# Side-chain swaps in a nanobody against a PaaI family thioesterase

An isoleucine on a surface strand distinguished this site on the target, a PaaI family thioesterase from Alphaproteobacteria: it offered a binder both a hydrophobic side chain and a backbone open to hydrogen bonding. All structures and outcomes described here were computed predictions, untested by experiment.

Target sequence: MTNEEFVDLLNRHPQPCATTLGQTLITVDQEAGRALSTFVAKPEFCHSKIIVQGGFLTGMVDTVMTQALFAIMGLDFVVPTLELKVSFLAPANPGILRGEGEVLRHGKHIAFLEGTLFNEGGAKLVRASATVRIFPKPPRN

Starting nanobody, numbered sequentially rather than by an antibody scheme: QVQLQESGGGLVQAGGSLRLSCAASGSKGRINVGGWYRQAPGKQREFVAISSFGQDYYAGSVKGRFTISRDNAKNTVYLQMNSLEPEDTAVYYCNVFTGRGFYWGQGTQVTVSA

Structure prediction before any mutation:
């Protein structure tokens, strides 16, 4: 499967949470374990007039980090998050956000992930790291 | 090396309509996500509308009056602005994401007179 075919597959079958976050997968690197996505920060994500609540940004960066892992490992795995640390570097406003995810290291059972969100002007909004568990999906009968 | 050509701004009376266009050209000009932002004098730039994969999003102040659309064959994003109000007066900026980066238009003035 090419990088472009992987992107098309995921965009045609979005998870419900991806739809909520306005997520579009843009590119992947299946060899390096990287993903690039955009998200739409909606006005209803704000806790005040124009400041997006951190929890929605956390969901966005978690999503793109997990997509990086699926890019390198494929889709026959379940990858629950064990730990997620998020640093909020600047306020986010409604609009288009860019997310980048990367697999730092993965073995058979554990992966370490990293991610960043940027606003439309290129400023860093979020830096995150995650530890995830890796399980094979059950075989189909 | 994406170049954006914006057009369609101008002066209009309250209640009128305008249609903004933003055409992308260059070697990597395919628009993945496109949108419009605006900036009024003395205010911060704000989101107006975004066209993403299969979905469109609007700021609350323009919902129901403005419509974003895309023509992927022409690599162009449009903003149809109906029922314009004086509060819509601003410089409107096209913003597009093409692969790895955001690109901005030069801005087009929209002025709505009472």
């Amino acid at each position: 499967m090419t990088n472009e075919e992987f992107v098309d597959l995921l965009n045609r079958h979005p998870q419900p949470c991806a739809t909520t976050l306005g997520q579009t997968l843009i590119t992947v690197d299946q060899e390096a374990g990287r993903a690039l996505s955009t998200f739409v920060a909606k006005p209803e994500f704000c806790h005040s007039k124009i400041i997006v609540q951190g929890g929605f940004l956390t969901g966005m960066v978690d999503t793109v980090m997990t997509q990086a892992l699926f890019a390198i490992m494929g889709l026959d795995f379940v990858v629950p998050t064990l730990e997620l640390k998020v640093s909020f570097l600047a306020p986010a406003n409604p609009g288009i956000l860019r997310g980048e995810g990367e697999v730092l290291r993965h073995g058979k059972h554990i992966a370490f992930l990293e991610g960043t969100l940027f606003n439309e002007g290129g400023a860093k909004l979020v830096r995150a790291s995650a530890t995830v568990r890796i399980f094979p999906k059950p075989p189909r009968n | 090396q994406v170049q954006l050509q914006e057009s369609g701004g101008g002066l209009v009376q309250a209640g009128g309509s305008l249609r903004l266009s933003c055409a992308a050209s260059g070697s990597k000009g395919r628009i993945n996500v496109g949108g419009w932002y605006r900036q009024a004098p003395g205010k911060q730039r704000e989101f107006v509308a975004i066209s993403s994969f299969g979905q469109d999003y609007y700021a609350g102040s323009v919902k129901g009056r403005f419509t974003i659309s895309r023509d992927n064959a022409k690599n162009t994003v449009y903003l149809q602005m109906n029922s314009l109000e004086p509060e819509d007066t601003a410089v409107y900026y096209c913003n597009v994401f093409t692969g790895r980066g955001f690109y901005w238009g030069q801005g087009t003035q929209v002025t709505v007179s009472a």

In the starting model, target Ile96 was surrounded by binder Val33, Ile50 and Phe102, and its backbone hydrogen-bonded to Tyr37 of the binder's framework. Each mutant carried swaps in the binder and was compared with the current lead, initially this starting design.

## Valine 33 to phenylalanine

The valine 33 to phenylalanine mutant was predicted to bind far more weakly than the current lead. In CDR1, Val33 had rested against target Thr38 and Ile96. The mutant could not be placed reliably, perhaps because the ring lacked room.

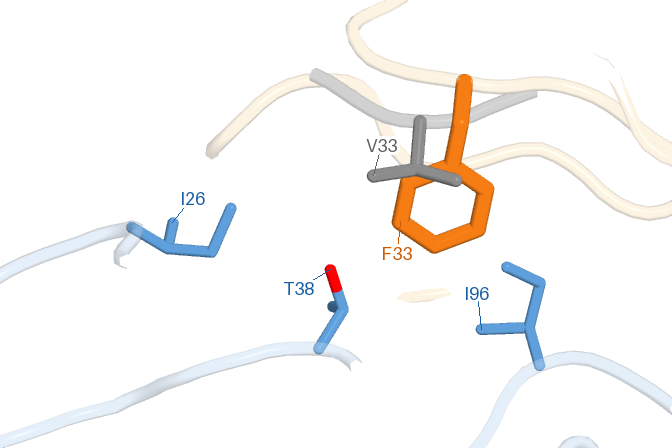
Valine 33 to phenylalanine, with the old side chain gray, the new one orange, and target Ile26, Thr38 and Ile96 blue. The close-ups each come from a single predicted structure, whose polar contacts are dashed; some don't hold up in repeat predictions, and the text doesn't count them.

## Tyrosine 57 to alanine

Introduced into the current lead, tyrosine 57 to alanine greatly loosened predicted binding. This CDR2 tyrosine had lain against target Val40 and Lys42, which alanine only grazed, and binder Phe53 also left target Asn11. A methyl group was probably too short to cover the patch.

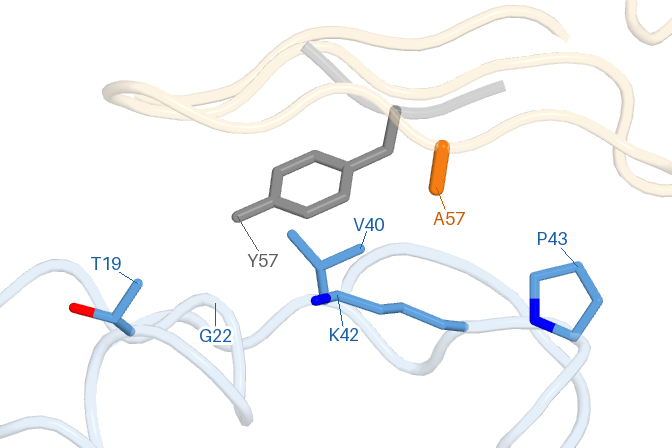
Tyrosine 57 to alanine, beside target Val40, Lys42 and Pro43.

## Phenylalanine 97 to leucine

Following the swap of phenylalanine 97 to leucine, the target was expected to be bound far worse than by the current lead. The CDR3 ring had spanned target Ile26, Thr38 and Arg98. No dependable arrangement emerged with leucine, suggesting that hydrophobicity alone was insufficient.

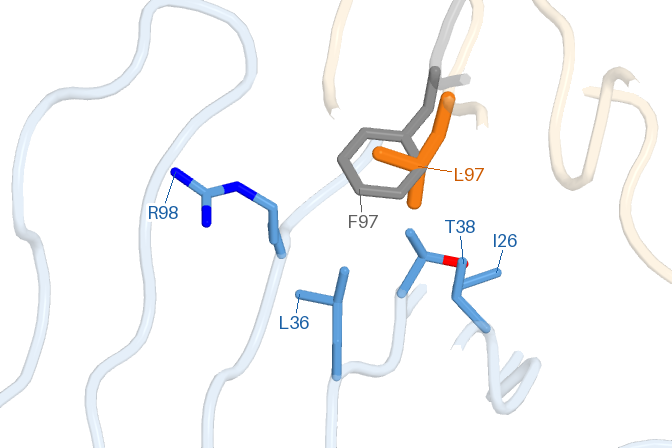
Phenylalanine 97 to leucine, among target Ile26, Leu36, Thr38 and Arg98.

## Serine 52 to phenylalanine and phenylalanine 97 to aspartate

The mutant combining serine 52 to phenylalanine with phenylalanine 97 to aspartate had far weaker computed binding than the current lead. In CDR2, Ser52 had hydrogen-bonded to target Thr24, but the mutant's placement was uncertain. Added bulk at 52, a charge replacing the ring at 97, or both could have been responsible.

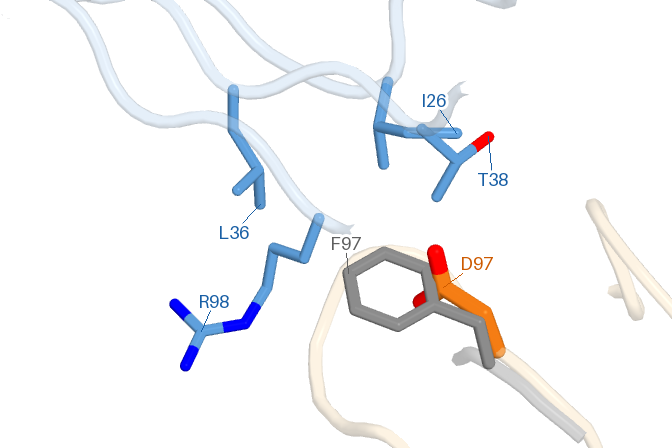
Phenylalanine 97 to aspartate, overlaid on the earlier design's pose, with target Ile26, Thr38 and Arg98.

## Arginine 100 to leucine

Built into the current lead, arginine 100 to leucine preserved predicted binding, and was not kept. The CDR3 arginine had only brushed target Leu36 and Arg98, and leucine made no lasting contact, consistent with a peripheral position.

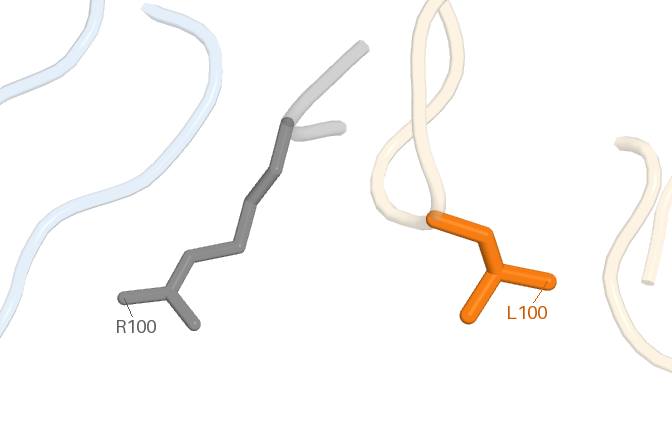
Arginine 100 to leucine, with the old binder overlaid on the new pose and no target residue near enough to draw.

## Valine 33 to glutamate

After valine 33 to glutamate, modelled binding was far worse than the current lead's. The complex could not be modelled with confidence. Where valine had met target Thr38 and Ile96, a longer, charged side chain was probably costly to bury.

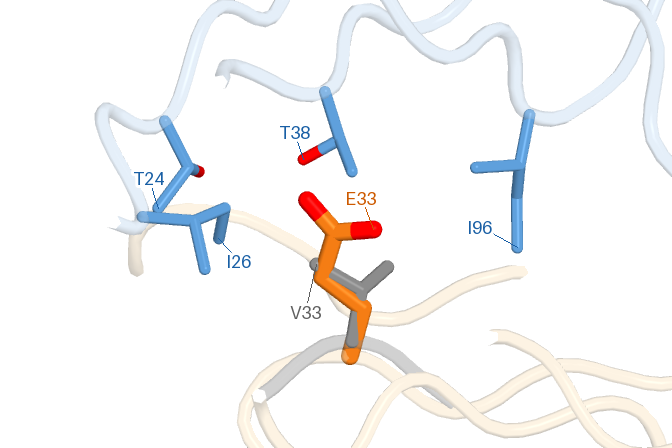
Valine 33 to glutamate, overlaid on the earlier design's pose, near target Thr24, Thr38 and Ile96.

## Phenylalanine 53 to methionine

The phenylalanine 53 to methionine mutant was predicted to bind more strongly, and became the current lead. Methionine retained this CDR2 position's contacts with target Asn11 and Thr24, while binder Arg30 gained a salt bridge to target Asp8. The flexible chain may have fitted more easily than the ring.

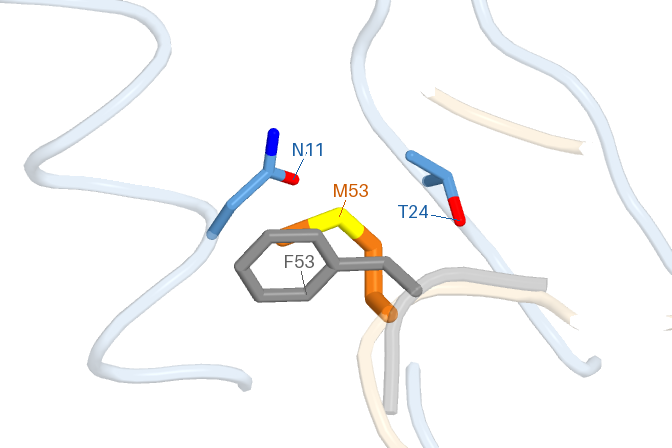
Phenylalanine 53 to methionine, beside target Asn11 and Thr24.

## Isoleucine 50 to valine and serine 52 to histidine

Made together in the current lead, isoleucine 50 to valine and serine 52 to histidine sharply loosened computed binding. Valine kept target Val40 and Ile96 but lost Gly95. Histidine still hydrogen-bonded to target Thr24 and added a bond to the Gly22 backbone, yet binder Met53 left target Asn11 and the salt bridge to Asp8 disappeared. Either swap may have shifted the fit of CDR2.

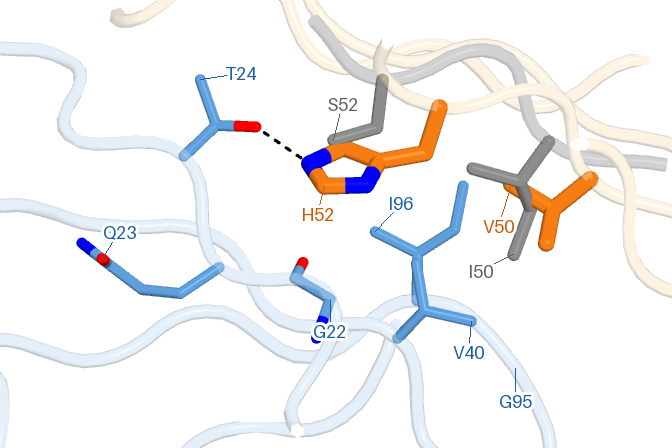
Isoleucine 50 to valine and serine 52 to histidine, with target Gly22, Thr24, Val40, Gly95 and Ile96.

## Glycine 99 to alanine

Following glycine 99 to alanine, the target was expected to be bound better, and this mutant became the current lead. Both residues merely skimmed target Ile26 and Thr27, so the contacts did not explain the gain. Alanine may have stiffened CDR3.

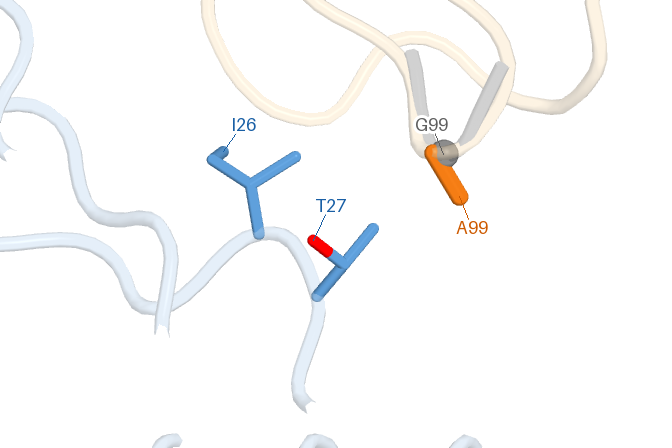
Glycine 99 to alanine, near target Ile26 and Thr27.

## Asparagine 32 to aspartate

The asparagine 32 to aspartate mutant was on par with the current lead in predicted binding, and was set aside. Asparagine had leaned on target Ile26, whereas aspartate scarcely reached it or Thr24. A new contact between binder Arg45 and target Glu120 may have compensated.

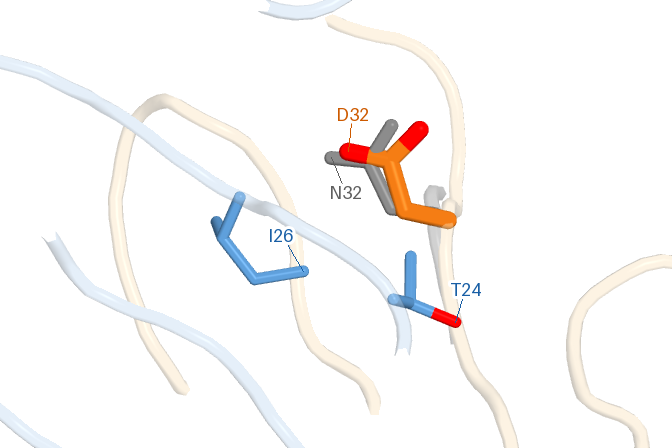
Asparagine 32 to aspartate, near target Thr24 and Ile26.

## Serine 52 to proline

Engineered into the current lead, serine 52 to proline loosened modelled binding. The hydrogen bond to target Thr24 gave way to glancing contact with Thr24 and Val40. Proline both removed a hydroxyl and constrained the backbone, and either could have mattered.

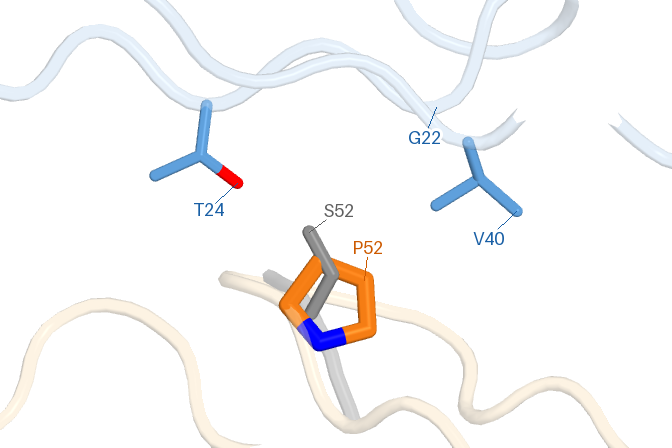
Serine 52 to proline, with target Gly22, Thr24 and Val40.

## Glycine 54 to histidine

After glycine 54 to histidine, the target was predicted to be bound about as well as by the current lead, which stood. Glycine had made no persistent contact, whereas histidine hydrogen-bonded to the backbone of target Asn11 and met Pro14. Losing the links from binder Arg30 and Ser52 to target Asp8 and Thr24 may have cancelled these gains.

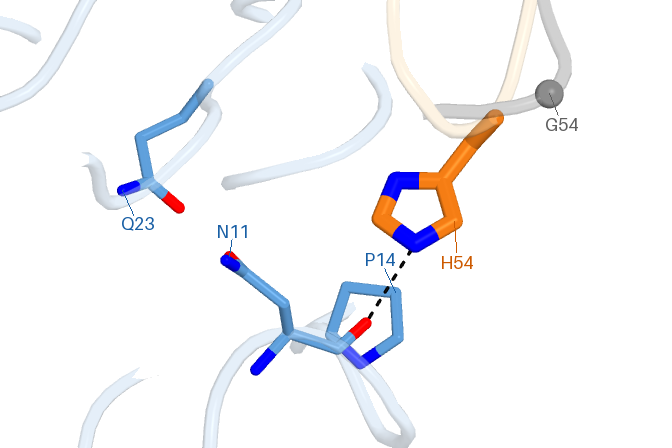
Glycine 54 to histidine, with target Asn11, Pro14 and Gln23.

## Arginine 30 to serine

The arginine 30 to serine mutant roughly matched the current lead in computed binding, and was not adopted. Serine gave up the salt bridge from CDR1 to target Asp8 without finding another partner. That bridge apparently contributed little, as is common for exposed ion pairs.

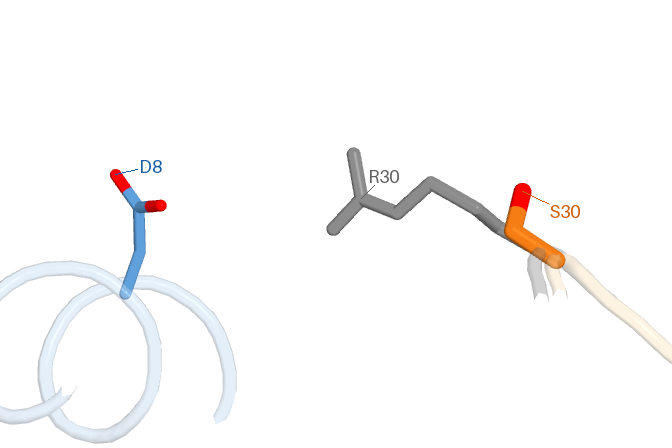
Arginine 30 to serine, near target Asp8.

## Phenylalanine 97 to methionine

Placed in the current lead, phenylalanine 97 to methionine weakened predicted binding. The ring had by then sat against target Thr38, Ile96 and Arg98, and methionine exchanged Ile96 for Ile26 and Leu36. As the leucine mutant also suggested, a flat aromatic face seemed to suit these strands better than an aliphatic chain.

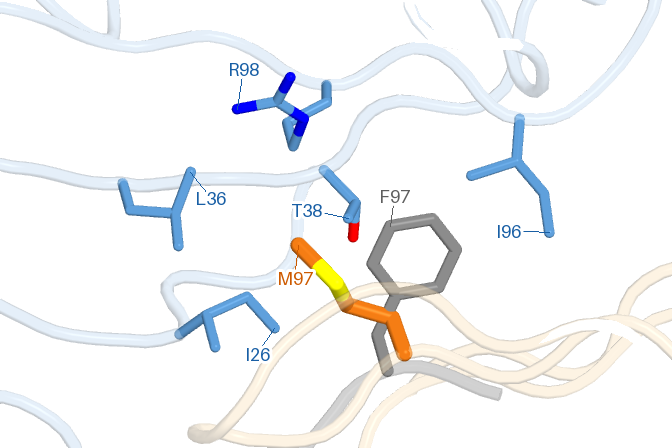
Phenylalanine 97 to methionine, among target Ile26, Leu36, Thr38, Ile96 and Arg98.

## Asparagine 32 to leucine and methionine 53 to asparagine

Following asparagine 32 to leucine and methionine 53 to asparagine, the target was expected to be bound better, and both swaps entered the current lead. Leu32 kept the contact with target Ile26, now pairing two hydrophobic side chains. Asn53 traded packing against target Asn11 and Thr24 for a hydrogen bond to the Asn11 backbone, and binder Arg45 reached target Glu120. Neither swap could be credited alone.

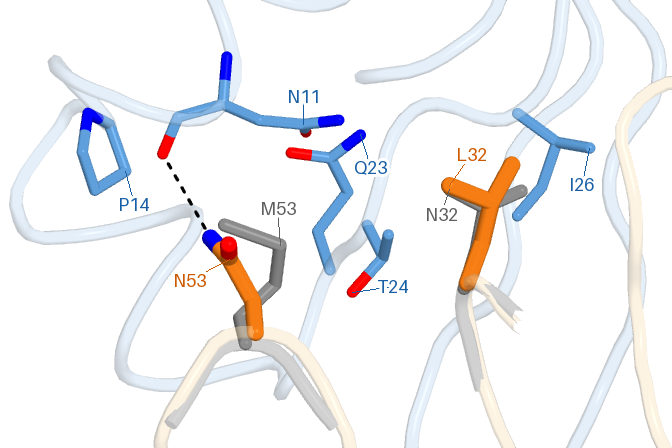
Asparagine 32 to leucine and methionine 53 to asparagine, with target Asn11, Thr24 and Ile26.

## Tyrosine 57 to asparagine and phenylalanine 102 to valine

The mutant carrying tyrosine 57 to asparagine and phenylalanine 102 to valine was level with the current lead in predicted binding, and was not retained. Asn57 still lay against target Val40 and Lys42, while Val102 in CDR3 lost the ring's contact with target Arg98. New hydrogen bonds from binder Asn53 and Gln55 to target Thr24, Thr19 and Lys42 may have offset those lost by binder Ser52 and Trp104.

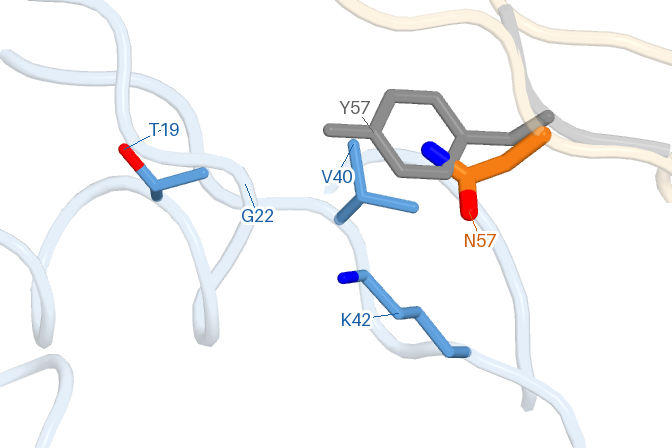
Tyrosine 57 to asparagine, with target Thr19, Val40 and Lys42.

## Valine 33 to arginine

Introduced into the current lead, valine 33 to arginine greatly loosened computed binding. Valine had by then rested on target Thr24. Arginine hydrogen-bonded to target Gly22, Thr24 and Thr38 and touched Ile96, but binder Ser52 and Asn53 lost their own hydrogen bonds. Like phenylalanine and glutamate, it was probably too large for this position.

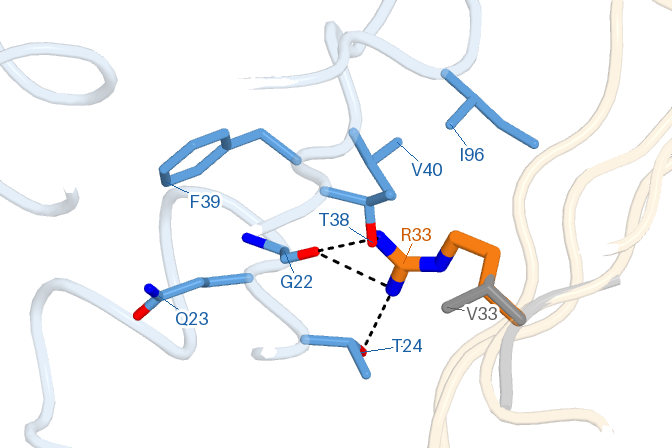
Valine 33 to arginine, among target Gly22, Thr24, Thr38 and Ile96.

## Serine 52 to glycine and tyrosine 57 to asparagine

After serine 52 to glycine and tyrosine 57 to asparagine, the target was predicted to be bound far worse than by the current lead. Glycine lost the hydrogen bond to target Thr24, and asparagine held target Val40 but not Lys42. The earlier tolerance of binder Asn57 cast suspicion on the glycine, although neither swap was tested alone.

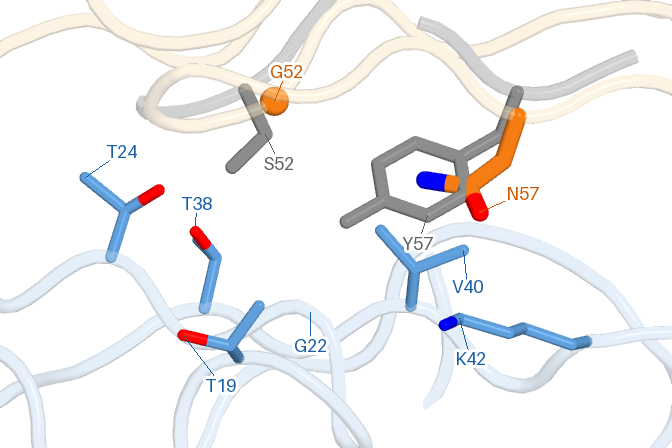
Serine 52 to glycine and tyrosine 57 to asparagine, with target Thr24, Val40 and Lys42.

## The final design and the target's preferences

The best design overall carried asparagine 32 to leucine, phenylalanine 53 to asparagine (by way of methionine) and glycine 99 to alanine. It was predicted to bind far better than the starting nanobody, through a confidently modelled interface.

Final sequence: QVQLQESGGGLVQAGGSLRLSCAASGSKGRILVGGWYRQAPGKQREFVAISSNGQDYYAGSVKGRFTISRDNAKNTVYLQMNSLEPEDTAVYYCNVFTARGFYWGQGTQVTVSA

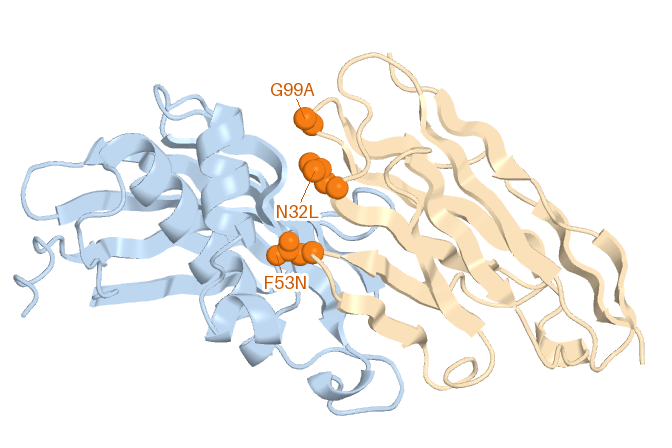
The whole final complex, with the target pale blue, the binder pale orange and the side chains that differ from the start as orange spheres.

The predictions favored a binder that covered the target's strands with closely fitted side chains. They preferred an aromatic ring at binder position 97, against target Thr38, Ile96 and Arg98, and a compact valine at 33 and a serine at 52, both beside target Thr24. The serine's hydrogen bond was sometimes lost without net cost, so its size and backbone preferences may also have counted. Binder position 57 appeared to need enough reach for target Val40 and Lys42. Alanine was favored at 99, as was the pairing of a hydrophobic leucine at 32 with a hydrogen-bonding asparagine at 53.

Binder Ile50 and the framework residues Tyr37, Arg45, Phe47 and Trp104 completed the interface around target Pro94, Gly95, Ile96 and Glu120, though none was tested individually. The swaps tried at binder positions 30, 54 and 100 made little difference. The predictions argued against large or charged residues at 33, non-aromatic residues at 97, alanine at 57 and replacement of Ser52, even where a mutant offered new hydrogen bonds.